Mutating a nanobody against the PLK4 POLO box domain

The target was the POLO box domain of the serine/threonine-protein kinase PLK4 from Nematostella vectensis.

Target sequence: HVCKMAFVDGVGWSSQLTTGEVWIQYTDGSQIIFHAAAAAIKFTDSTGNVTRYGYADRLPSVIKEKLSHLPAVIKTLAT

Starting nanobody, numbered sequentially along the chain: EVQLVESGGGVVQPGGSLRLSCAASGFPLFPFFLYWYRQAAGIERELIARIGGYGRTTYVDSVKGRFTISRDNSENTMYLQMNSLRAEDTGLYYCAKEKPSFDEDGNPLIWGQGTLVTVSS

Co-folded model of the target and the binder:
Amino acid sequence: HVCKMAFVDGVGWSSQLTTGEVWIQYTDGSQIIFHAAAAAIKFTDSTGNVTRYGYADRLPSVIKEKLSHLPAVIKTLAT
Amino acid sequence: EVQLVESGGGVVQPGGSLRLSCAASGFPLFPFFLYWYRQAAGIERELIARIGGYGRTTYVDSVKGRFTISRDNSENTMYLQMNSLRAEDTGLYYCAKEKPSFDEDGNPLIWGQGTLVTVSS
Repeated sequence: HVCKMAFVDGVGWSSQLTTGEVWIQYTDGSQIIFHAAAAAIKFTDSTGNVTRYGYADRLPSVIKEKLSHLPAVIKTLAT
Repeated sequence: EVQLVESGGGVVQPGGSLRLSCAASGFPLFPFFLYWYRQAAGIERELIARIGGYGRTTYVDSVKGRFTISRDNSENTMYLQMNSLRAEDTGLYYCAKEKPSFDEDGNPLIWGQGTLVTVSS
């Protein structure tokens, strides 16, 4: 379930799930689900292809860019 | 919990039009990816149209130019406008909503019950 939702300027629609994950739907049609406890993300590109990354993994630059917004997303959802 | 209820199916002659509705309850449909699928007898369900939270639409070639997916967030409803209907469009039409999930490969779908469209003379 989604328990909180907010539009985050420069990012897209962001949601906190009742299980604790942060779900971001970027304006380019891609998505990230961030699982803080597992230190991992699930990335879905705009065509539906899924890739998973741990925080220790080498991240492509586009993924790093998308994740750079996460502090702002978390701050906005916490209000 | 999310429930999806399709309506608007019926019998129509070739060349006719129908508008299908998919009403959601429990949570808002926006901003999820939403889908229309159809299933003809003896065939697996096929994706025919998709709409994203920001309005980007995608169609399979067989319905491009004839079908339009849309959403009305104030009514919490998705629509499929079907024009220039053909006999091969006959089938059971389902709406579906993305269910975000970290643990599963791909996000699973939540399905409606289906609404029957019959195109016959």

Every structure and binding effect described here was computed rather than measured.

The first mutant, p.Leu29Ile in the nanobody's CDR1 loop, scored level with the starting design, which remained the running best. Neither leucine nor isoleucine made steady contact with the target. A few contacts shifted elsewhere, but moving the branch point of this hydrophobic side chain appeared to matter little.

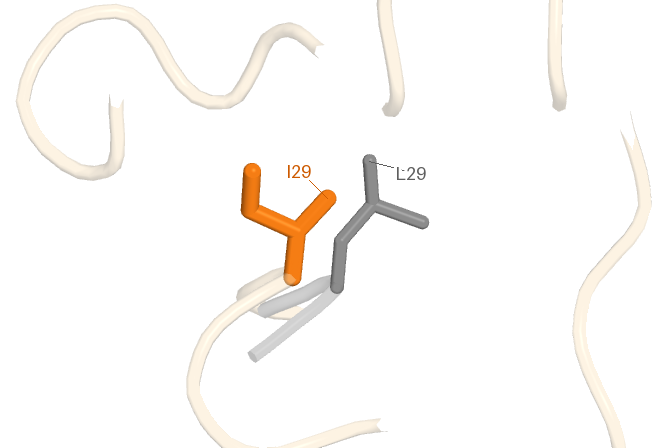
The p.Leu29Ile site has no target residue near enough to draw; close-ups show old side chains in gray, new ones in orange and target residues in blue. Dashes in these pictures mark polar contacts in a single prediction; the discussion ignores those that don't recur across predictions.

The combination p.Tyr54Phe/p.Lys99Glu/p.Glu104Ser was predicted to improve binding and became the running best. In CDR2, Tyr54 had hydrogen-bonded to the backbone of target Trp13 and Gln25. Phe54 gave up those bonds along with the hydroxyl, but still packed against target Trp13, Gln25, Tyr26 and Thr27, and now reached Phe7 and Gly12. A plain ring may suit this largely aromatic patch.

In CDR3, Glu99 bonded to the backbone of target His1, whereas lysine had lacked a steady partner. Ser104 kept the bonds to target Lys42 and Arg52, which came from the binder's backbone and needed no glutamate. Because the mutations arrived together, none could be credited alone.

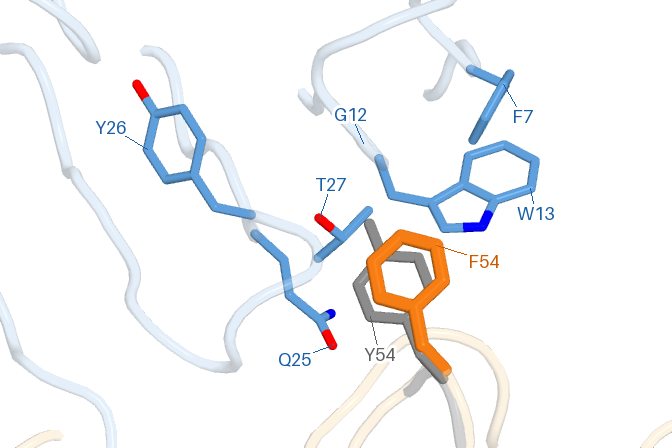
The p.Tyr54Phe mutation is shown among target Phe7, Gly12, Trp13, Gln25, Tyr26 and Thr27.

Next, p.Phe54Ile/p.Phe102His/p.Asp105Tyr scored far below the running best. It replaced the CDR2 ring, made the extensively packed Phe102 of CDR3 more polar, and removed the aspartate that formed a salt bridge with target Arg52. The mutant could not be placed reliably on the target, so its contacts were unknown. Disturbing both hydrophobic patches at once may have been too much.

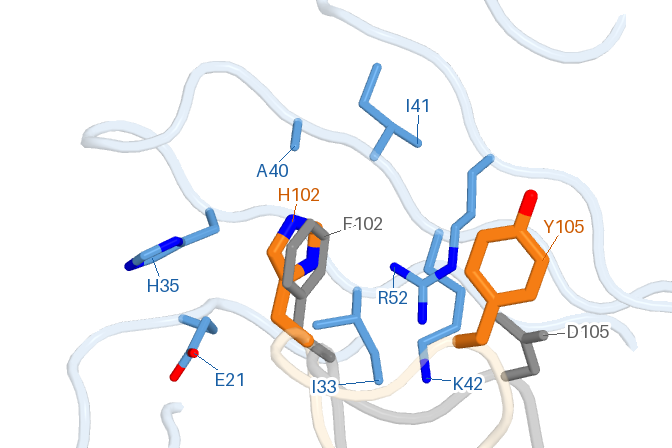
The p.Phe102His/p.Asp105Tyr mutations appear with target Glu21, Ile33, His35, Ala40, Ile41, Lys42 and Arg52.

In CDR1, p.Phe30Leu left predicted binding about the same and was not kept. Leucine rested against target Trp13 as phenylalanine had, suggesting that this contact did not require an aromatic partner. Nearby, binder Pro28 and Phe32 gained contact with target Met5, while binder Pro31 and Phe33 lost some packing.

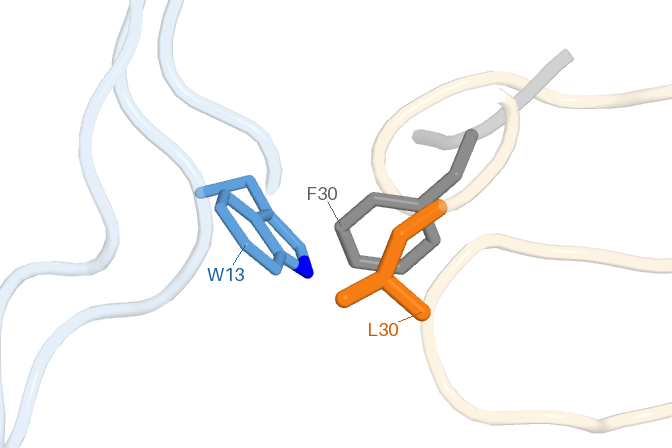
The p.Phe30Leu mutation is shown beside target Trp13.

The CDR3 mutant p.Asp103Tyr scored on a par with the running best, so aspartate stayed. It had only grazed target Arg52, whereas tyrosine both packed against and hydrogen-bonded to target His35. Losses elsewhere may have offset this: binder Arg50 let go of the backbone of target Ser46, and binder Phe54 lost contact with target Tyr26.

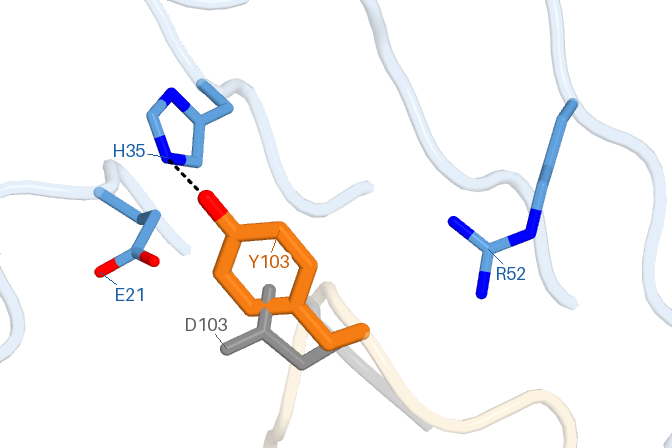
Target Glu21, His35 and Arg52 are drawn around p.Asp103Tyr.

With p.Phe33Arg in CDR1, predicted binding was essentially unchanged, and the running best stood. The phenylalanine ring had lain against target Gln25 and Gln31. Arginine exchanged that packing for a hydrogen bond to the backbone of target Gly29, apparently a roughly even trade.

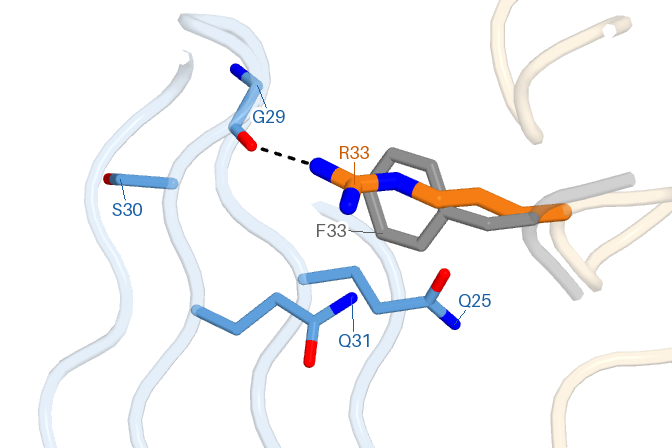
The p.Phe33Arg mutation appears with target Gln25, Gly29, Ser30 and Gln31.

The mutation p.Asn107Leu in CDR3 made no appreciable difference to predicted binding and was set aside. Asparagine had hydrogen-bonded to target Lys42, while leucine merely brushed target Thr44, Gly48 and Val50. The salt bridge between binder Asp105 and target Arg52 also disappeared. Either these polar links contributed little, or new contacts from binder Arg50 and Arg56 compensated.

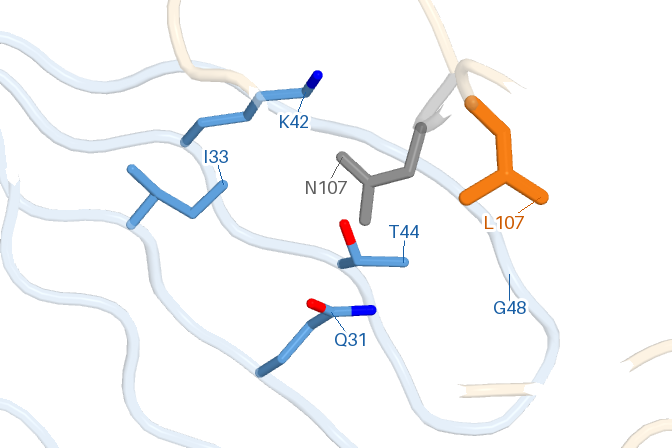
The p.Asn107Leu mutation is shown near target Gln31, Ile33, Lys42, Thr44 and Gly48.

In CDR2, p.Arg56Val scored slightly above the running best and was carried forward. Arginine's hydrogen bond to the backbone of target Asp28 gave way to valine packing against target Gly29, and binder Thr58 gained a bond to the backbone of target Ser46. Glycine leaves its backbone accessible, so a compact side chain may have settled there more easily than a long, flexible one.

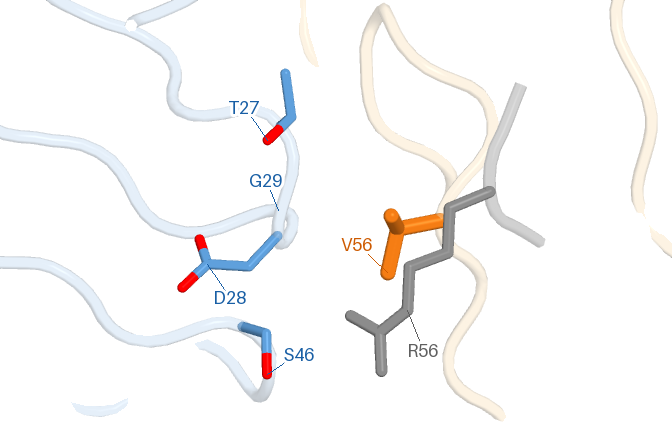
Target Thr27, Asp28, Gly29 and Ser46 are drawn around p.Arg56Val.

The CDR3 mutation p.Ser101Ile was predicted to impair binding and was dropped. Both residues bonded to target Lys42 through their backbone, so the direct contact did not explain the result. Among other shifts, binder Phe33 and Val56 both lost contact with target Gly29, hinting that the bulkier, branched side chain altered how the nanobody sat.

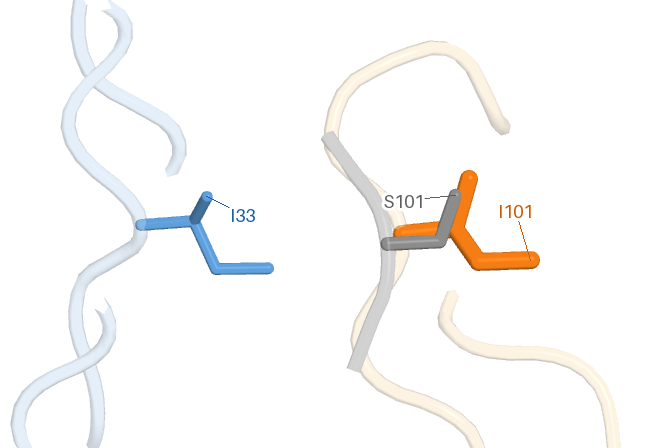
The p.Ser101Ile mutation is shown beside target Ile33.

Back in CDR1, p.Phe30Asn scored slightly below the running best. Asparagine still touched target Trp13 and also reached Met5, but a polar amide was probably a poorer match for those hydrophobic side chains than phenylalanine or leucine. Binder Gly53 also lost its backbone hydrogen bond to target Gln25.

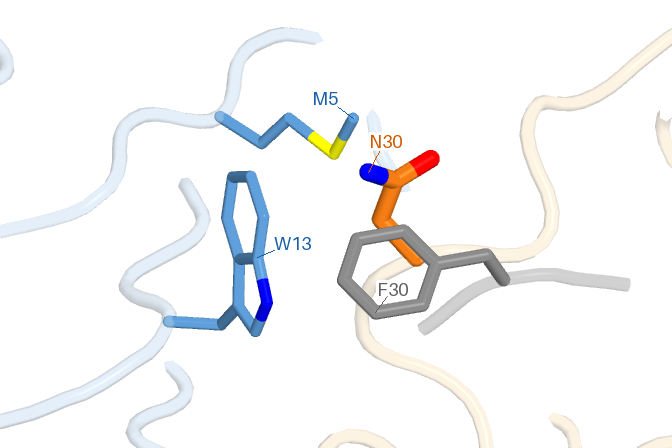
The p.Phe30Asn mutation appears with target Met5 and Trp13.

The mutant p.Phe102Ile scored below the running best. In CDR3, Phe102 had spread across target Glu21, Ile33, His35, Ala40, Ile41 and Lys42, all in strands. Isoleucine retained most of this packing and the backbone bond to target Arg52, but missed Ile41, and binder Pro100 came away from target Leu17. Hydrophobicity alone seemed insufficient, perhaps because a flat ring covered the surface better.

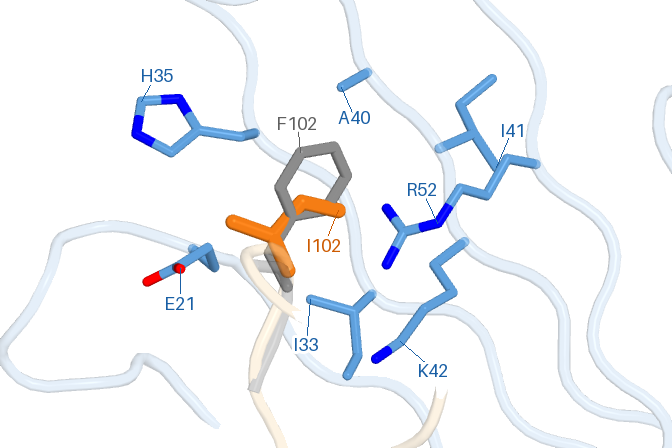
The p.Phe102Ile mutation is shown among target Glu21, Ile33, His35, Ala40, Ile41, Lys42 and Arg52.

Together, the CDR3 mutations p.Phe102Thr/p.Asp103Glu/p.Asp105Ile were predicted to impair binding slightly and were not kept. Thr102 lost the packing against target Ile41 and Lys42 but formed hydrogen bonds to target Glu21. Asp103 had sat close to the like charge of that glutamate, whereas Glu103 made only glancing contact, and Ile105 gave up the salt bridge to target Arg52. The new bonds or reduced repulsion might explain why losing the ring cost less here, though the effects could not be separated.

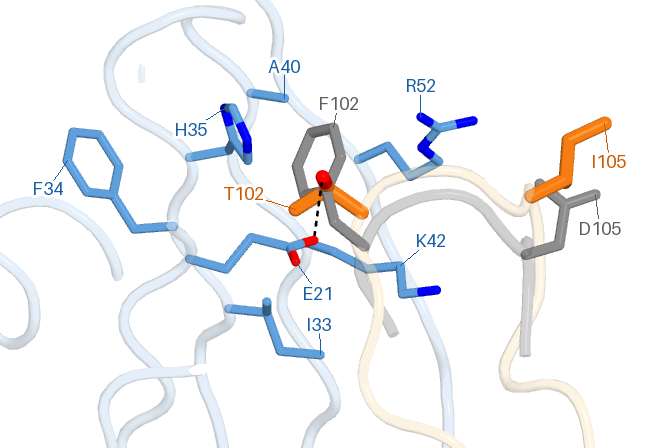
The p.Phe102Thr/p.Asp105Ile mutations appear with target residues including Glu21, Ile33, His35, Lys42 and Arg52.

In CDR1, p.Phe33Tyr was predicted to improve binding and joined the running best. Tyrosine kept the ring's packing against target Gln25, Gly29 and Gln31, though not Trp23, and added a hydrogen bond to the Gly29 backbone. Arginine had earlier made such a bond at the expense of packing, with no net benefit. Tyrosine's advantage probably lay in providing both.

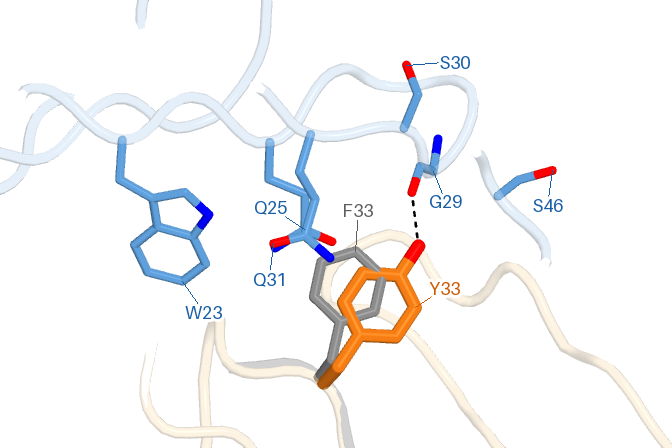
Target Trp23, Gln25, Gly29, Ser30, Gln31 and Ser46 are drawn around p.Phe33Tyr.

Spanning CDR1 and CDR2, p.Phe30Met/p.Tyr33Ser/p.Gly53Tyr scored far below the running best. No trustworthy arrangement of the complex emerged, leaving the cause uncertain. Serine removed the ring at binder position 33, while tyrosine added bulk at Gly53, whose backbone had been close enough to bond to target Gln25. Lost packing and crowding were both plausible, and methionine could have contributed too.

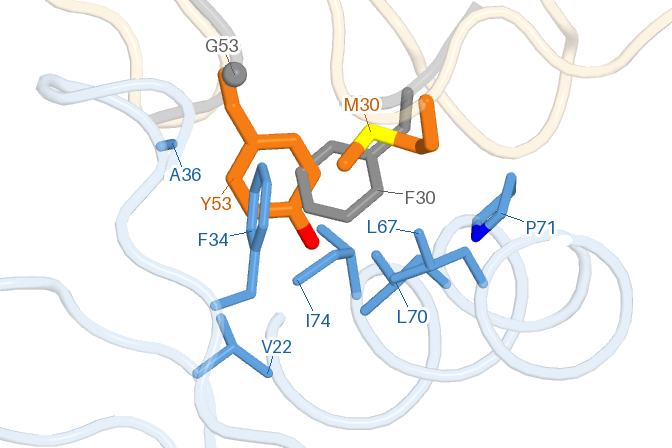
The p.Phe30Met/p.Gly53Tyr mutations are shown with the old binder overlaid on the new pose, alongside target Val22, Phe34, Ala36, Leu67, Leu70, Pro71 and Ile74.

Tried again on the updated running best, p.Asp103Tyr was predicted to impair binding and was discarded. Tyrosine made the same packing and hydrogen bond with target His35 as before. This time, however, binder Pro31 lost contact with target Trp13, and binder Pro100 with target Leu17. A previously neutral mutation had become costly in a design carrying Val56 and Tyr33, possibly through these more distant losses.

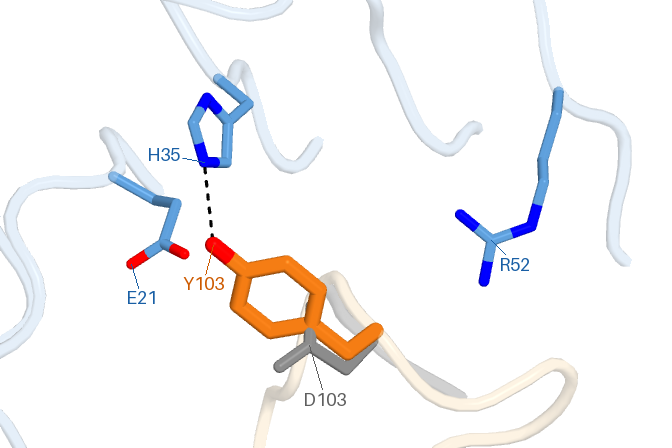
The p.Asp103Tyr mutation appears with target Glu21, His35 and Arg52.

The CDR1 mutant p.Phe30Pro scored above the running best and replaced it. Proline leaned on target Trp13 just as phenylalanine had, while new hydrogen bonds joined binder Arg50, Glu98 and Asp105 to target Thr47, Gln31 and Lys42, respectively. Leucine and asparagine had also touched Trp13, so that contact alone did not explain the gain. Proline may have stiffened the loop in a useful shape while keeping the surface nonpolar.

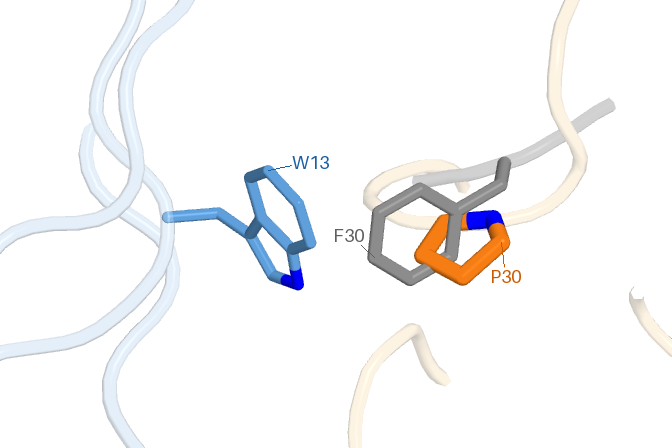
The p.Phe30Pro mutation is shown beside target Trp13.

In CDR3, p.Glu98Tyr was predicted to impair binding severely. Tyrosine preserved glutamate's packing against target Trp23 and its hydrogen bond to target Gln31, and added packing against Gln31. Meanwhile, binder Tyr33 stopped packing against target Gly29 and Gln31, and binder Arg50 lost its bond to target Thr47. The new ring may have competed with Tyr33 for space, although the contacts only partly explained so large a drop.

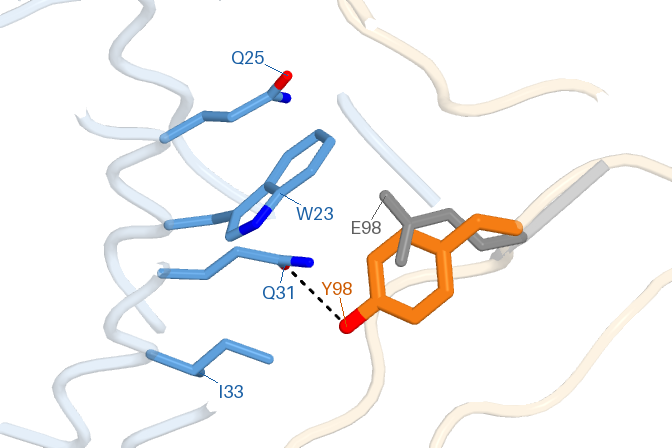
Target Trp23, Gln25, Gln31 and Ile33 are drawn around p.Glu98Tyr.

The best design overall carried p.Phe30Pro/p.Phe33Tyr/p.Tyr54Phe/p.Arg56Val/p.Lys99Glu/p.Glu104Ser. It scored far above the starting nanobody, and its interface was predicted with moderate confidence.

Final sequence: EVQLVESGGGVVQPGGSLRLSCAASGFPLPPFYLYWYRQAAGIERELIARIGGFGVTTYVDSVKGRFTISRDNSENTMYLQMNSLRAEDTGLYYCAKEEPSFDSDGNPLIWGQGTLVTVSS

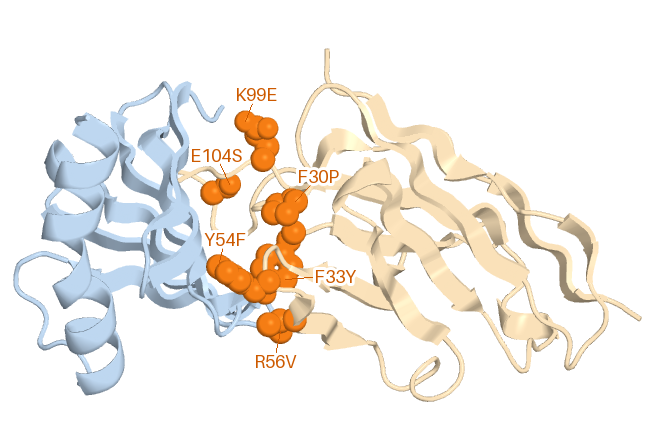
The whole final complex is shown with the target in pale blue, the binder in pale orange and side chains that differ from the start as orange spheres.

For this target, the predictions favored rings and compact nonpolar side chains laid across its strands. In CDR1, that meant Pro30 against target Trp13, supported by the unchanged Pro31 and Phe32 around target Trp23, and Tyr33 both packing and bonding at target Gly29. In CDR2, Phe54 covered the patch around target Phe7 and Trp13, though it was adopted only in combination, and Val56 brought a slight gain. In CDR3, the favored design placed Phe102 over target Ile33, His35 and Ile41, Glu98 at target Trp23 and Gln31, and Glu99 at target His1, with the loop's backbone bonding to target Lys42 and Arg52.

The predictions disfavored isoleucine at binder positions 101 and 102, tyrosine at 98 and, mildly, asparagine at 30. Tyrosine at 103 was neutral at best despite its added contacts. Combinations that removed the ring at 54, or removed the ring at 33 while enlarging Gly53, fared very poorly. New contacts seemed most useful when they left the main packing in place.